# Substitutions in a minibinder against a CENP-V/GFA domain protein

The target is a CENP-V/GFA domain-containing protein from Pseudomonadota. The sequence used here may be one domain of it.

Target sequence: MNMYTGSCLCGGVAFEIDGELEPIQVCHCQQCRKAQGTALVTNIPVETTQLRWVRGEDLLKGYESTPGKQRVFCRECGSPVLSRLESLPGVVRIRAGLLNEALVTRPAFHFYVDSACNWWSIDDDLPQYPAGRS

The site combines the target's N-terminal Met1, an acidic stretch from Asp18 to Glu22, the segment from Glu47 to Gln50, and the region from Ser87 to Arg93. The binder has 76 residues and meets this surface with two helices and a C-terminal loop.

Starting binder sequence: LSKEEMQQLMEALQEIARELMEQLRRSKAAAASSGSSSSQQRRIRRQERRIEALRKIMRELRREYYERYGDDDFHQ

In silico complex, binder last:
């Protein structure tokens, strides 16, 4: 079974993910763009039973951006770490950029492309969804 | 299933997954302290396969949940 590691910018938060990673989801929604200051966000859904905090769980702080949705970051350095929904407590979306190892998984699709910024464009052939995948 | 019923099912599966992970942790600890036997290794592999099978089911259920109810959970 695979083991992946990740950490925030300052290293105060560190985690391990046990097992295979799902394909990367590319979100273009406005909340993601504002939360990270980027044109898009690359997320990996991770079951909470795969995730172990190695260090710094007490440095995590959440911001409730929409009722029932938390965006979690390191309070010391500001690095975004994950988001989660109260309606789906067994899964989190880890920010793929925090992972230390070379990844086997790849981007699978873009969603919320109707909210994409106008100064960056998608160059791949992956599926694009105007909003969520429903 | 209704949105609430799917959430309850996912929560129940999450509890089962936590129990299976705890069982695996105990099996690995026992193997580490005793220099691990063939039967302990087989038990560990069986436990790992069960966890992986459950994780696949949970992913599929989560995908169906998003397909049916995703817009309600992702306000812009």
């Amino acid at each position: 079974m695979n083991m992946y590691t990740g950490s925030c910018l300052c290293g105060g938060v560190a985690f391990e993910i046990d097992g295979e990673l799902e394909p990367i989801q590319v979100c273009h929604c406005q909340q993601c763009r504002k939360a990270q200051g980027t044109a898009l966000v690359t997320n990996i859904p991770v079951e909470t039973t795969q995730l172990r905090w190695v260090r710094g769980e007490d440095l995590l702080k959440g911001y409730e951006s929409t009722p029932g949705k938390q965006r979690v970051f390191c309070r010391e350095c500001g690095s975004p770490v994950l988001s989660r929904l109260e309606s789906l407590p067994g899964v989190v979306r880890i920010r793929a950029g925090l992972l230390n190892e070379a990844l086997v998984t790849r981007p699978a699709f873009h969603f919320y492309v109707d909210s994409a910024c106008n100064w960056w464009s998608i160059d791949d052939d992956l599926p694009q969804y105007p909003a969520g995948r429903s | 299933l209704s949105k609430e019923e799917m959430q309850q099912l996912m929560e129940a599966l999450q509890e089962i997954a936590r129990e299976l992970m705890e069982q695996l942790r105990r099996s690995k600890a026992a193997a580490a302290s005793s220099g691990s036997s063939s039967s302990q290794q087989r038990r560990i592999r069986r436990q790992e396969r069960r966890i992986e099978a459950l994780r696949k089911i949970m992913r599929e259920l989560r995908r169906e949940y998003y397909e049916r109810y995703g817009d309600d959970d992702f306000h812009q």

All structures and binding outcomes here are computed predictions, not measurements. Each candidate is made from, and compared with, the best design so far, called the template. Substituted residues always belong to the binder.

## Helix 2 and its surroundings

The first candidate is Arg55→Trp, in helix 2. Arg55 forms a salt bridge with target Asp18, hydrogen-bonds to the Thr49 backbone and rests against Gln50. With this substitution, the complex is predicted to be far more stable, and the candidate becomes the template. Trp55 lies against target Met1, Asp18, Glu47, Thr49 and Gln50, and hydrogen-bonds to Thr49. The broad indole probably buries enough surface to outweigh the lost salt bridge while still supplying a donor. Binder Glu52 also moves away from the like charge of target Glu20 and onto Met1.

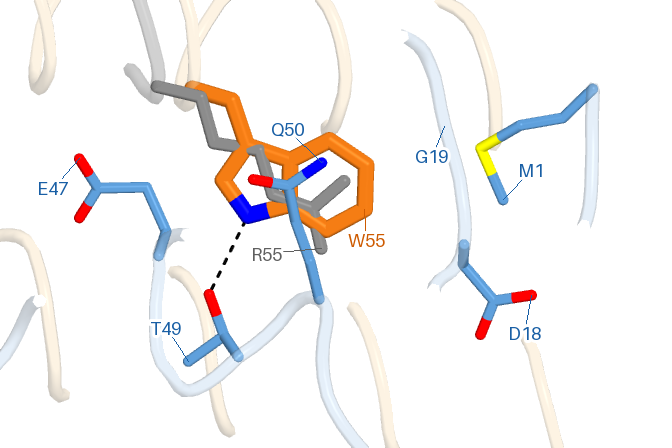
Arg55→Trp beside target Met1, Asp18, Glu47, Thr49 and Gln50, with the old side chain in gray, the new one in orange and target residues in blue. In every panel, a dashed line is a polar contact in that particular model; the discussion ignores those that don't recur across predictions.

Arg59→Thr alters a residue one turn along, which forms a salt bridge with target Glu22 and hydrogen-bonds to the Glu20 backbone. Predicted binding is greatly diminished, and no reliable pose emerges. Threonine is short and uncharged, so it probably cannot replace either interaction.

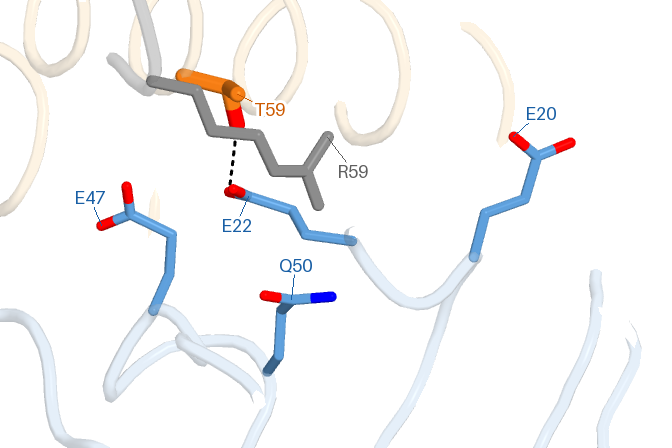
Arg59→Thr near target Glu20 and Glu22.

In Glu48→Lys + Phe74→Asp, the original glutamate touches target Met1, while the loop phenylalanine lies on Leu85 and Leu88 and bonds to Arg93 through its backbone. Against the template, the computed outcome is flat, so neither change is kept. Lys48 still touches Met1, and Asp74 makes no lasting contact. Binder Asp71 gains a salt bridge with target Arg93, which may help offset the contacts the loop gives up.

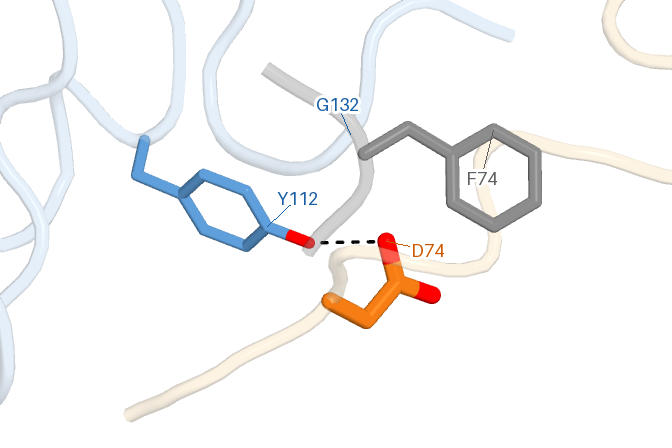
Phe74→Asp near target Tyr112 and Gly132, with the old binder laid onto the new pose.

Arg62→Trp replaces a helix 2 residue that bridges target Glu22 and Glu47 and packs against Val91. The variant shows a large loss of predicted affinity and cannot be placed with confidence. A bulky, neutral ring is presumably a poor partner for these carboxylates, however well it serves at position 55.

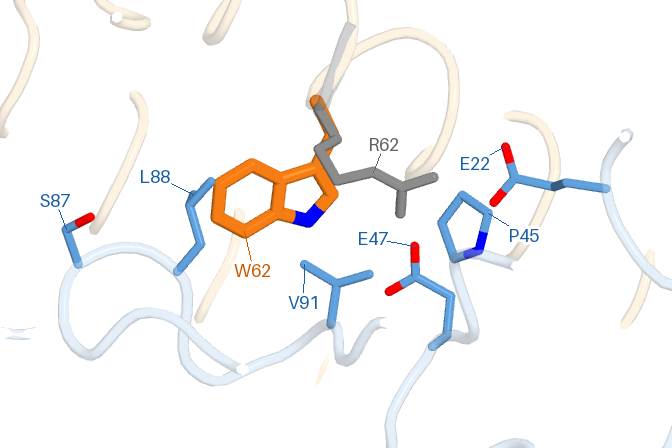
Arg62→Trp near target Glu22, Glu47 and Val91, with the variant laid onto the earlier design's pose.

Arg25→Val + Glu48→Pro changes a helix 1 arginine lying near the like charge of target Arg52, along with the glutamate on target Met1. If the binder acquires both, the complex is expected to be far less stable. Val25 has no persistent contact and Pro48 still touches Met1, so the contacts do not explain the drop. Proline may disturb helix 2, but the two effects cannot be separated.

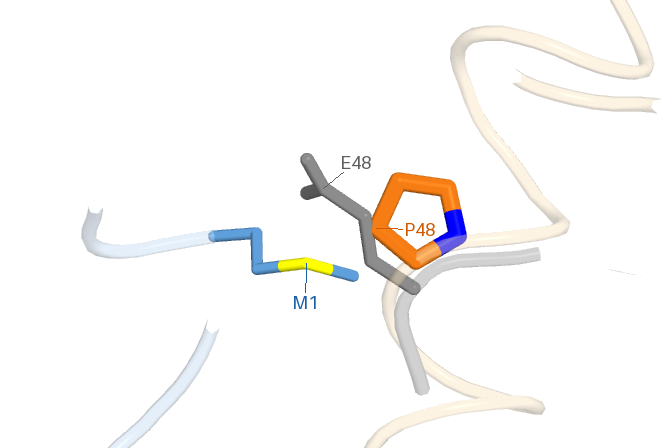
Glu48→Pro beside target Met1.

Arg59→Met + Gln76→Met removes the arginine facing target Glu20 and Glu22, and a terminal glutamine that touches target Cys27 and Cys29 and hydrogen-bonds to Lys69, Arg71 and Ser83. Modelled binding is sharply diminished, with no dependable pose. Methionine offers length without charge, so the result fits a need for a cation at position 59, although the terminal change may contribute.

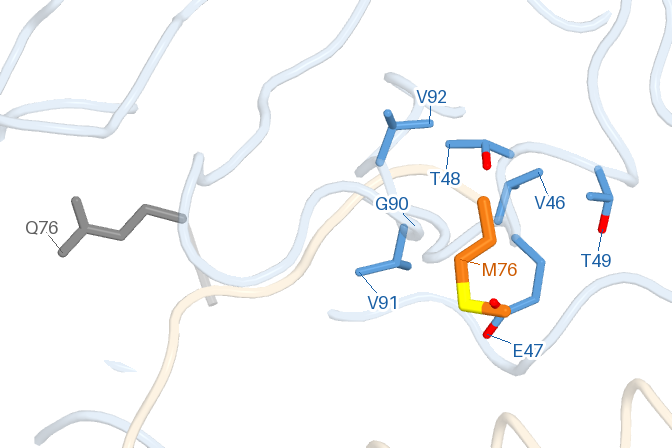
Gln76→Met with target Val46 to Thr49 and Gly90 to Val92, the variant laid onto the earlier design's pose.

Ala17→Leu + Arg59→Lys pairs the same arginine with a helix 1 alanine that rests on target Thr49. The computed outcome is about level with the template, which is retained. Leu17 stays on Thr49, and Lys59 keeps both the Glu22 salt bridge and the Glu20 backbone bond, though binder Arg62 loses its own bridge to Glu22. A long, positive side chain appears to be what position 59 needs.

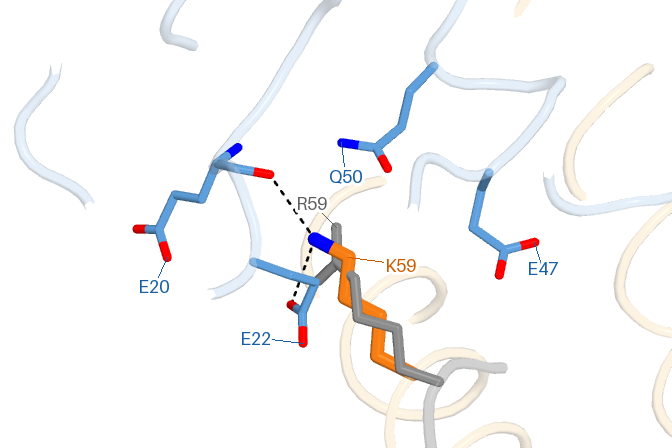
Arg59→Lys near target Glu20 and Glu22.

## Around the target's N-terminus

Glu52→Ile changes a helix 2 residue that lies against target Met1. Predicted affinity remains at parity, and the substitution is not adopted. Ile52 holds the same contact, and binder Ile51 now packs there too. Extra hydrophobic surface beside a probably mobile chain end seems to add little.

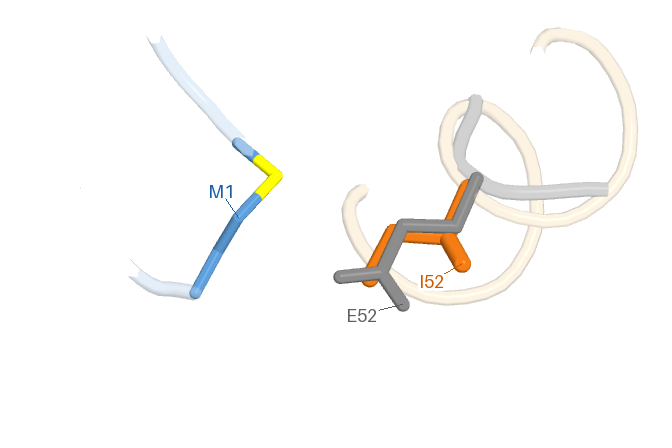
Glu52→Ile beside target Met1.

Ile51→Thr alters the neighboring residue, which only grazes target Met1. With threonine in place, the complex is predicted to be about as stable as before, and the template stands. Thr51 is equally peripheral, which probably explains the tolerance, while binder Leu24 comes into contact with Met1.

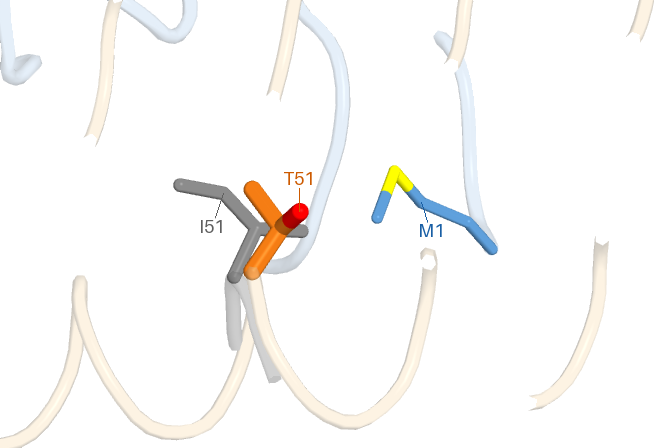
Ile51→Thr near target Met1.

Lys28→Ile affects a helix 1 residue with no sustained target contact. Modelled binding is preserved, and the change is not carried forward. Ile28 likewise stays off the target. The distant loop exchanges some backbone hydrogen bonds for packing against target Cys29, Arg93 and Phe111, which may simply reflect its flexibility.

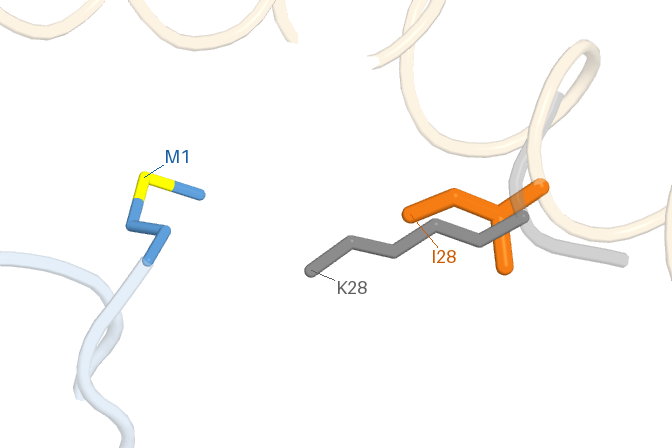
Lys28→Ile, shown with target Met1.

## The Leu88 side, the loop and the acidic stretch

Tyr66→Phe removes the hydroxyl from a helix 2 residue that rests on target Leu88 and hydrogen-bonds to Arg93. Relative to the template, the computed result is flat, so tyrosine stays. Phe66 keeps the Leu88 contact without the hydrogen bond, suggesting that this bond contributes little.

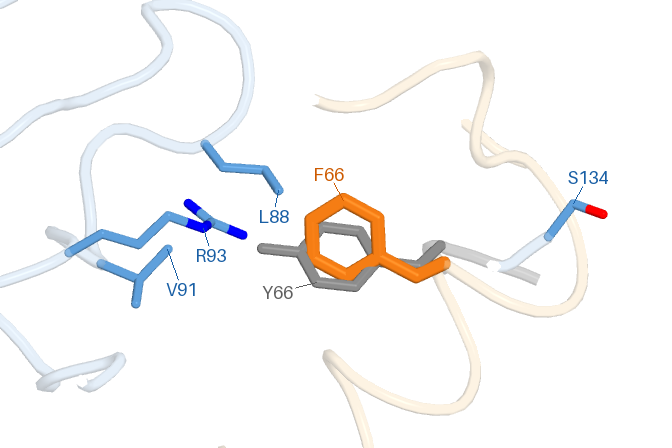
Tyr66→Phe near target Leu88 and Arg93.

Glu48→Arg + His75→Phe replaces the glutamate on target Met1 and a loop histidine that touches target Phe111 and Gly132. This variant loses predicted affinity. Arg48 stays on Met1 and adds a salt bridge with target Asp18, while Phe75 lies against Phe111 and Arg133. Binder Trp55, however, loses its contact with Met1. The new salt bridge may come at the expense of tryptophan packing, though neither substitution can be blamed alone.

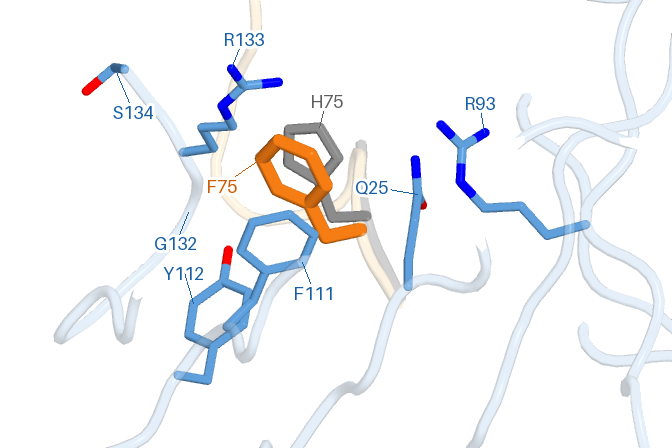
His75→Phe near target Phe111, Gly132 and Arg133.

Trp55→Gln replaces the indole that spans target Met1, Asp18, Glu47, Thr49 and Gln50. With glutamine there, the complex is expected to be much less stable, and no convincing pose is found. Glutamine can donate a hydrogen bond, but it has neither the breadth of tryptophan nor the reach and charge of the original arginine, which likely accounts for the loss.

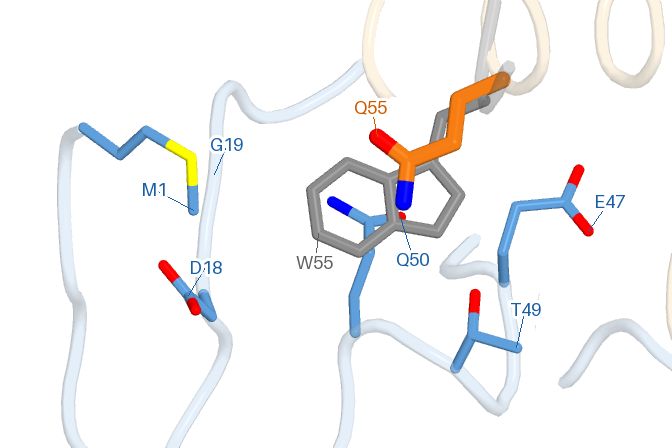
Trp55→Gln among target Met1, Asp18, Glu47, Thr49 and Gln50.

Arg18→Ser + Trp55→Phe changes the same tryptophan together with a helix 1 arginine that only brushes target Thr49. Predicted binding falls steeply, and the binder's placement becomes uncertain. Phenylalanine is smaller than tryptophan and cannot hydrogen-bond to Thr49, so aromatic character alone may be insufficient. A contribution from Ser18 cannot be excluded.

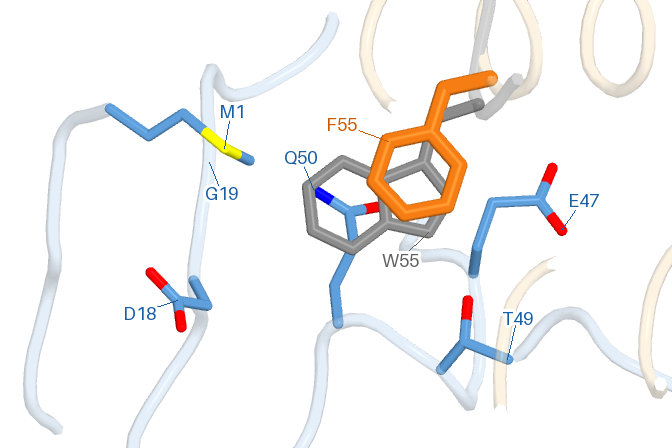
Trp55→Phe among target Met1, Asp18, Glu47, Thr49 and Gln50.

Met10→Leu + Tyr65→Phe changes a residue in each helix, both in contact with target Leu88. The computed outcome is essentially unchanged, and the template is kept. Phe65 remains on Leu88, whereas Leu10 no longer touches the target consistently. The aromatic rings of the binder may cover this leucine well enough without the methionine.

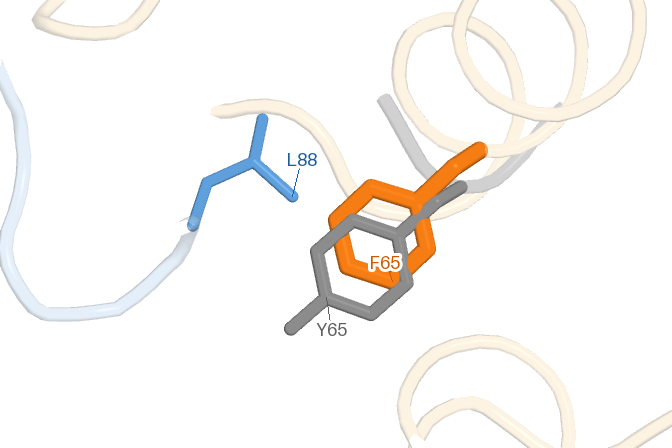
Tyr65→Phe beside target Leu88.

His75→Glu puts an acid in place of the loop histidine lying on target Phe111 and Gly132. Predicted affinity is at parity, and the substitution is set aside. Glu75 touches target Gln31 and bonds through its backbone to Lys69, while binder Asp73 pairs with target Arg93. Other backbone bonds, to target Tyr112 and Ser83, disappear. The loop seems to have several comparable arrangements.

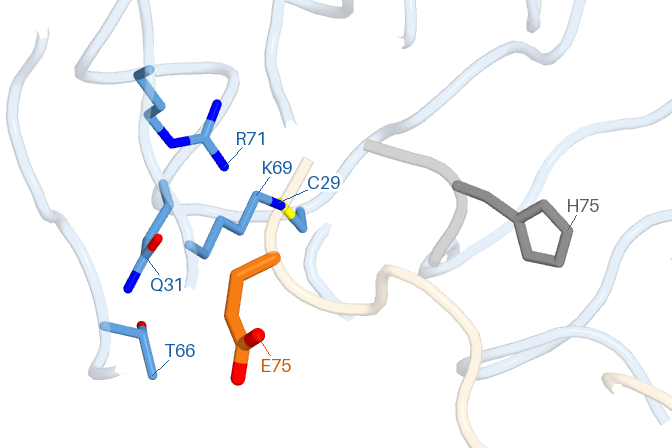
His75→Glu near target Gln31 and Lys69, with the old binder laid onto the new pose.

Arg59→Asp reverses the charge of the residue that engages target Glu22 and the Glu20 backbone. With aspartate there, the complex is predicted to be far less stable and has no reliable pose. A short anion facing glutamates is probably repelled, in keeping with the other variants at this position, of which only the lysine-bearing one is tolerated.

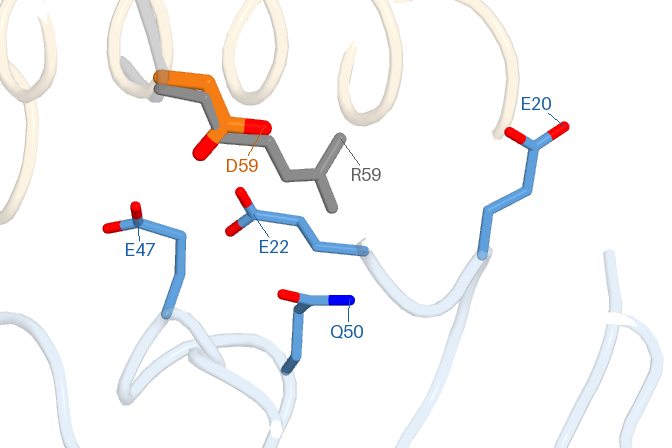
Arg59→Asp near target Glu20 and Glu22, with the variant laid onto the earlier design's pose.

Glu19→Pro + Phe74→Gly changes a helix 1 glutamate with no stable target contact and the loop phenylalanine that lies on target Leu85 and Leu88 and bonds to Arg93. Modelled binding is enhanced, and this candidate becomes the template. Pro19 stays off the target, and Gly74 only skims Gln31, Lys69 and Arg71. Elsewhere, binder Leu24 reaches target Met1, and binder Arg25 forms a salt bridge with target Asp18 and packs against Arg52. Proline may reshape helix 1 to allow this, or glycine may free the loop, but neither is tested alone.

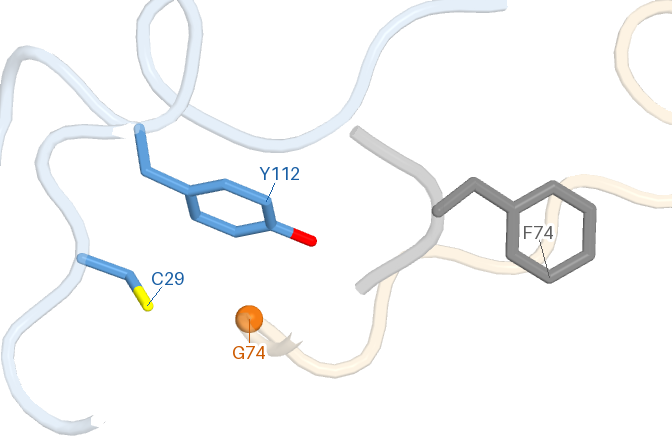
Phe74→Gly near target Cys29 and Tyr112, with the old binder laid onto the new pose.

## The interface as a whole

The best design carries Glu19→Pro + Arg55→Trp + Phe74→Gly. It has a confidently modelled interface and is predicted to bind far better than the starting binder.

Final binder sequence: LSKEEMQQLMEALQEIARPLMEQLRRSKAAAASSGSSSSQQRRIRRQERRIEALWKIMRELRREYYERYGDDDGHQ

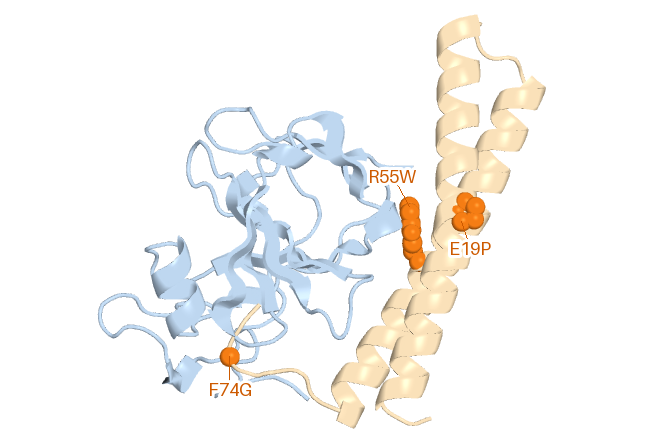
The final complex, with the target in pale blue, the binder in pale orange and the side chains that differ from the start as orange spheres.

The predictions favor an interface carried by binder positions 55, 59 and 62 on helix 2. Position 55 does best with tryptophan, whose broad ring covers the surface between target Met1, Asp18 and Gln50 and hydrogen-bonds to Thr49. Position 59 favors a long cation, arginine or lysine, beside target Glu22, although the final model shows only packing there. Position 62 favors arginine over tryptophan, bridging target Glu22 and Glu47.

Supporting contacts come from aromatic rings at binder positions 65 and 66 on target Leu88, whose hydroxyls appear dispensable. In helix 1, Gln14 hydrogen-bonds to target Glu47, Thr48 and Gly90, and Arg25 pairs with target Asp18. Binder positions 28, 51 and 52 tolerate the changes tried, and the loop can trade contacts with little predicted effect.

The predictions argue against smaller side chains at position 55, neutral or acidic ones at 59, and a bulky neutral ring at 62. Proline or arginine at 48 and valine at 25 also warrant caution, although each appears only in a paired substitution.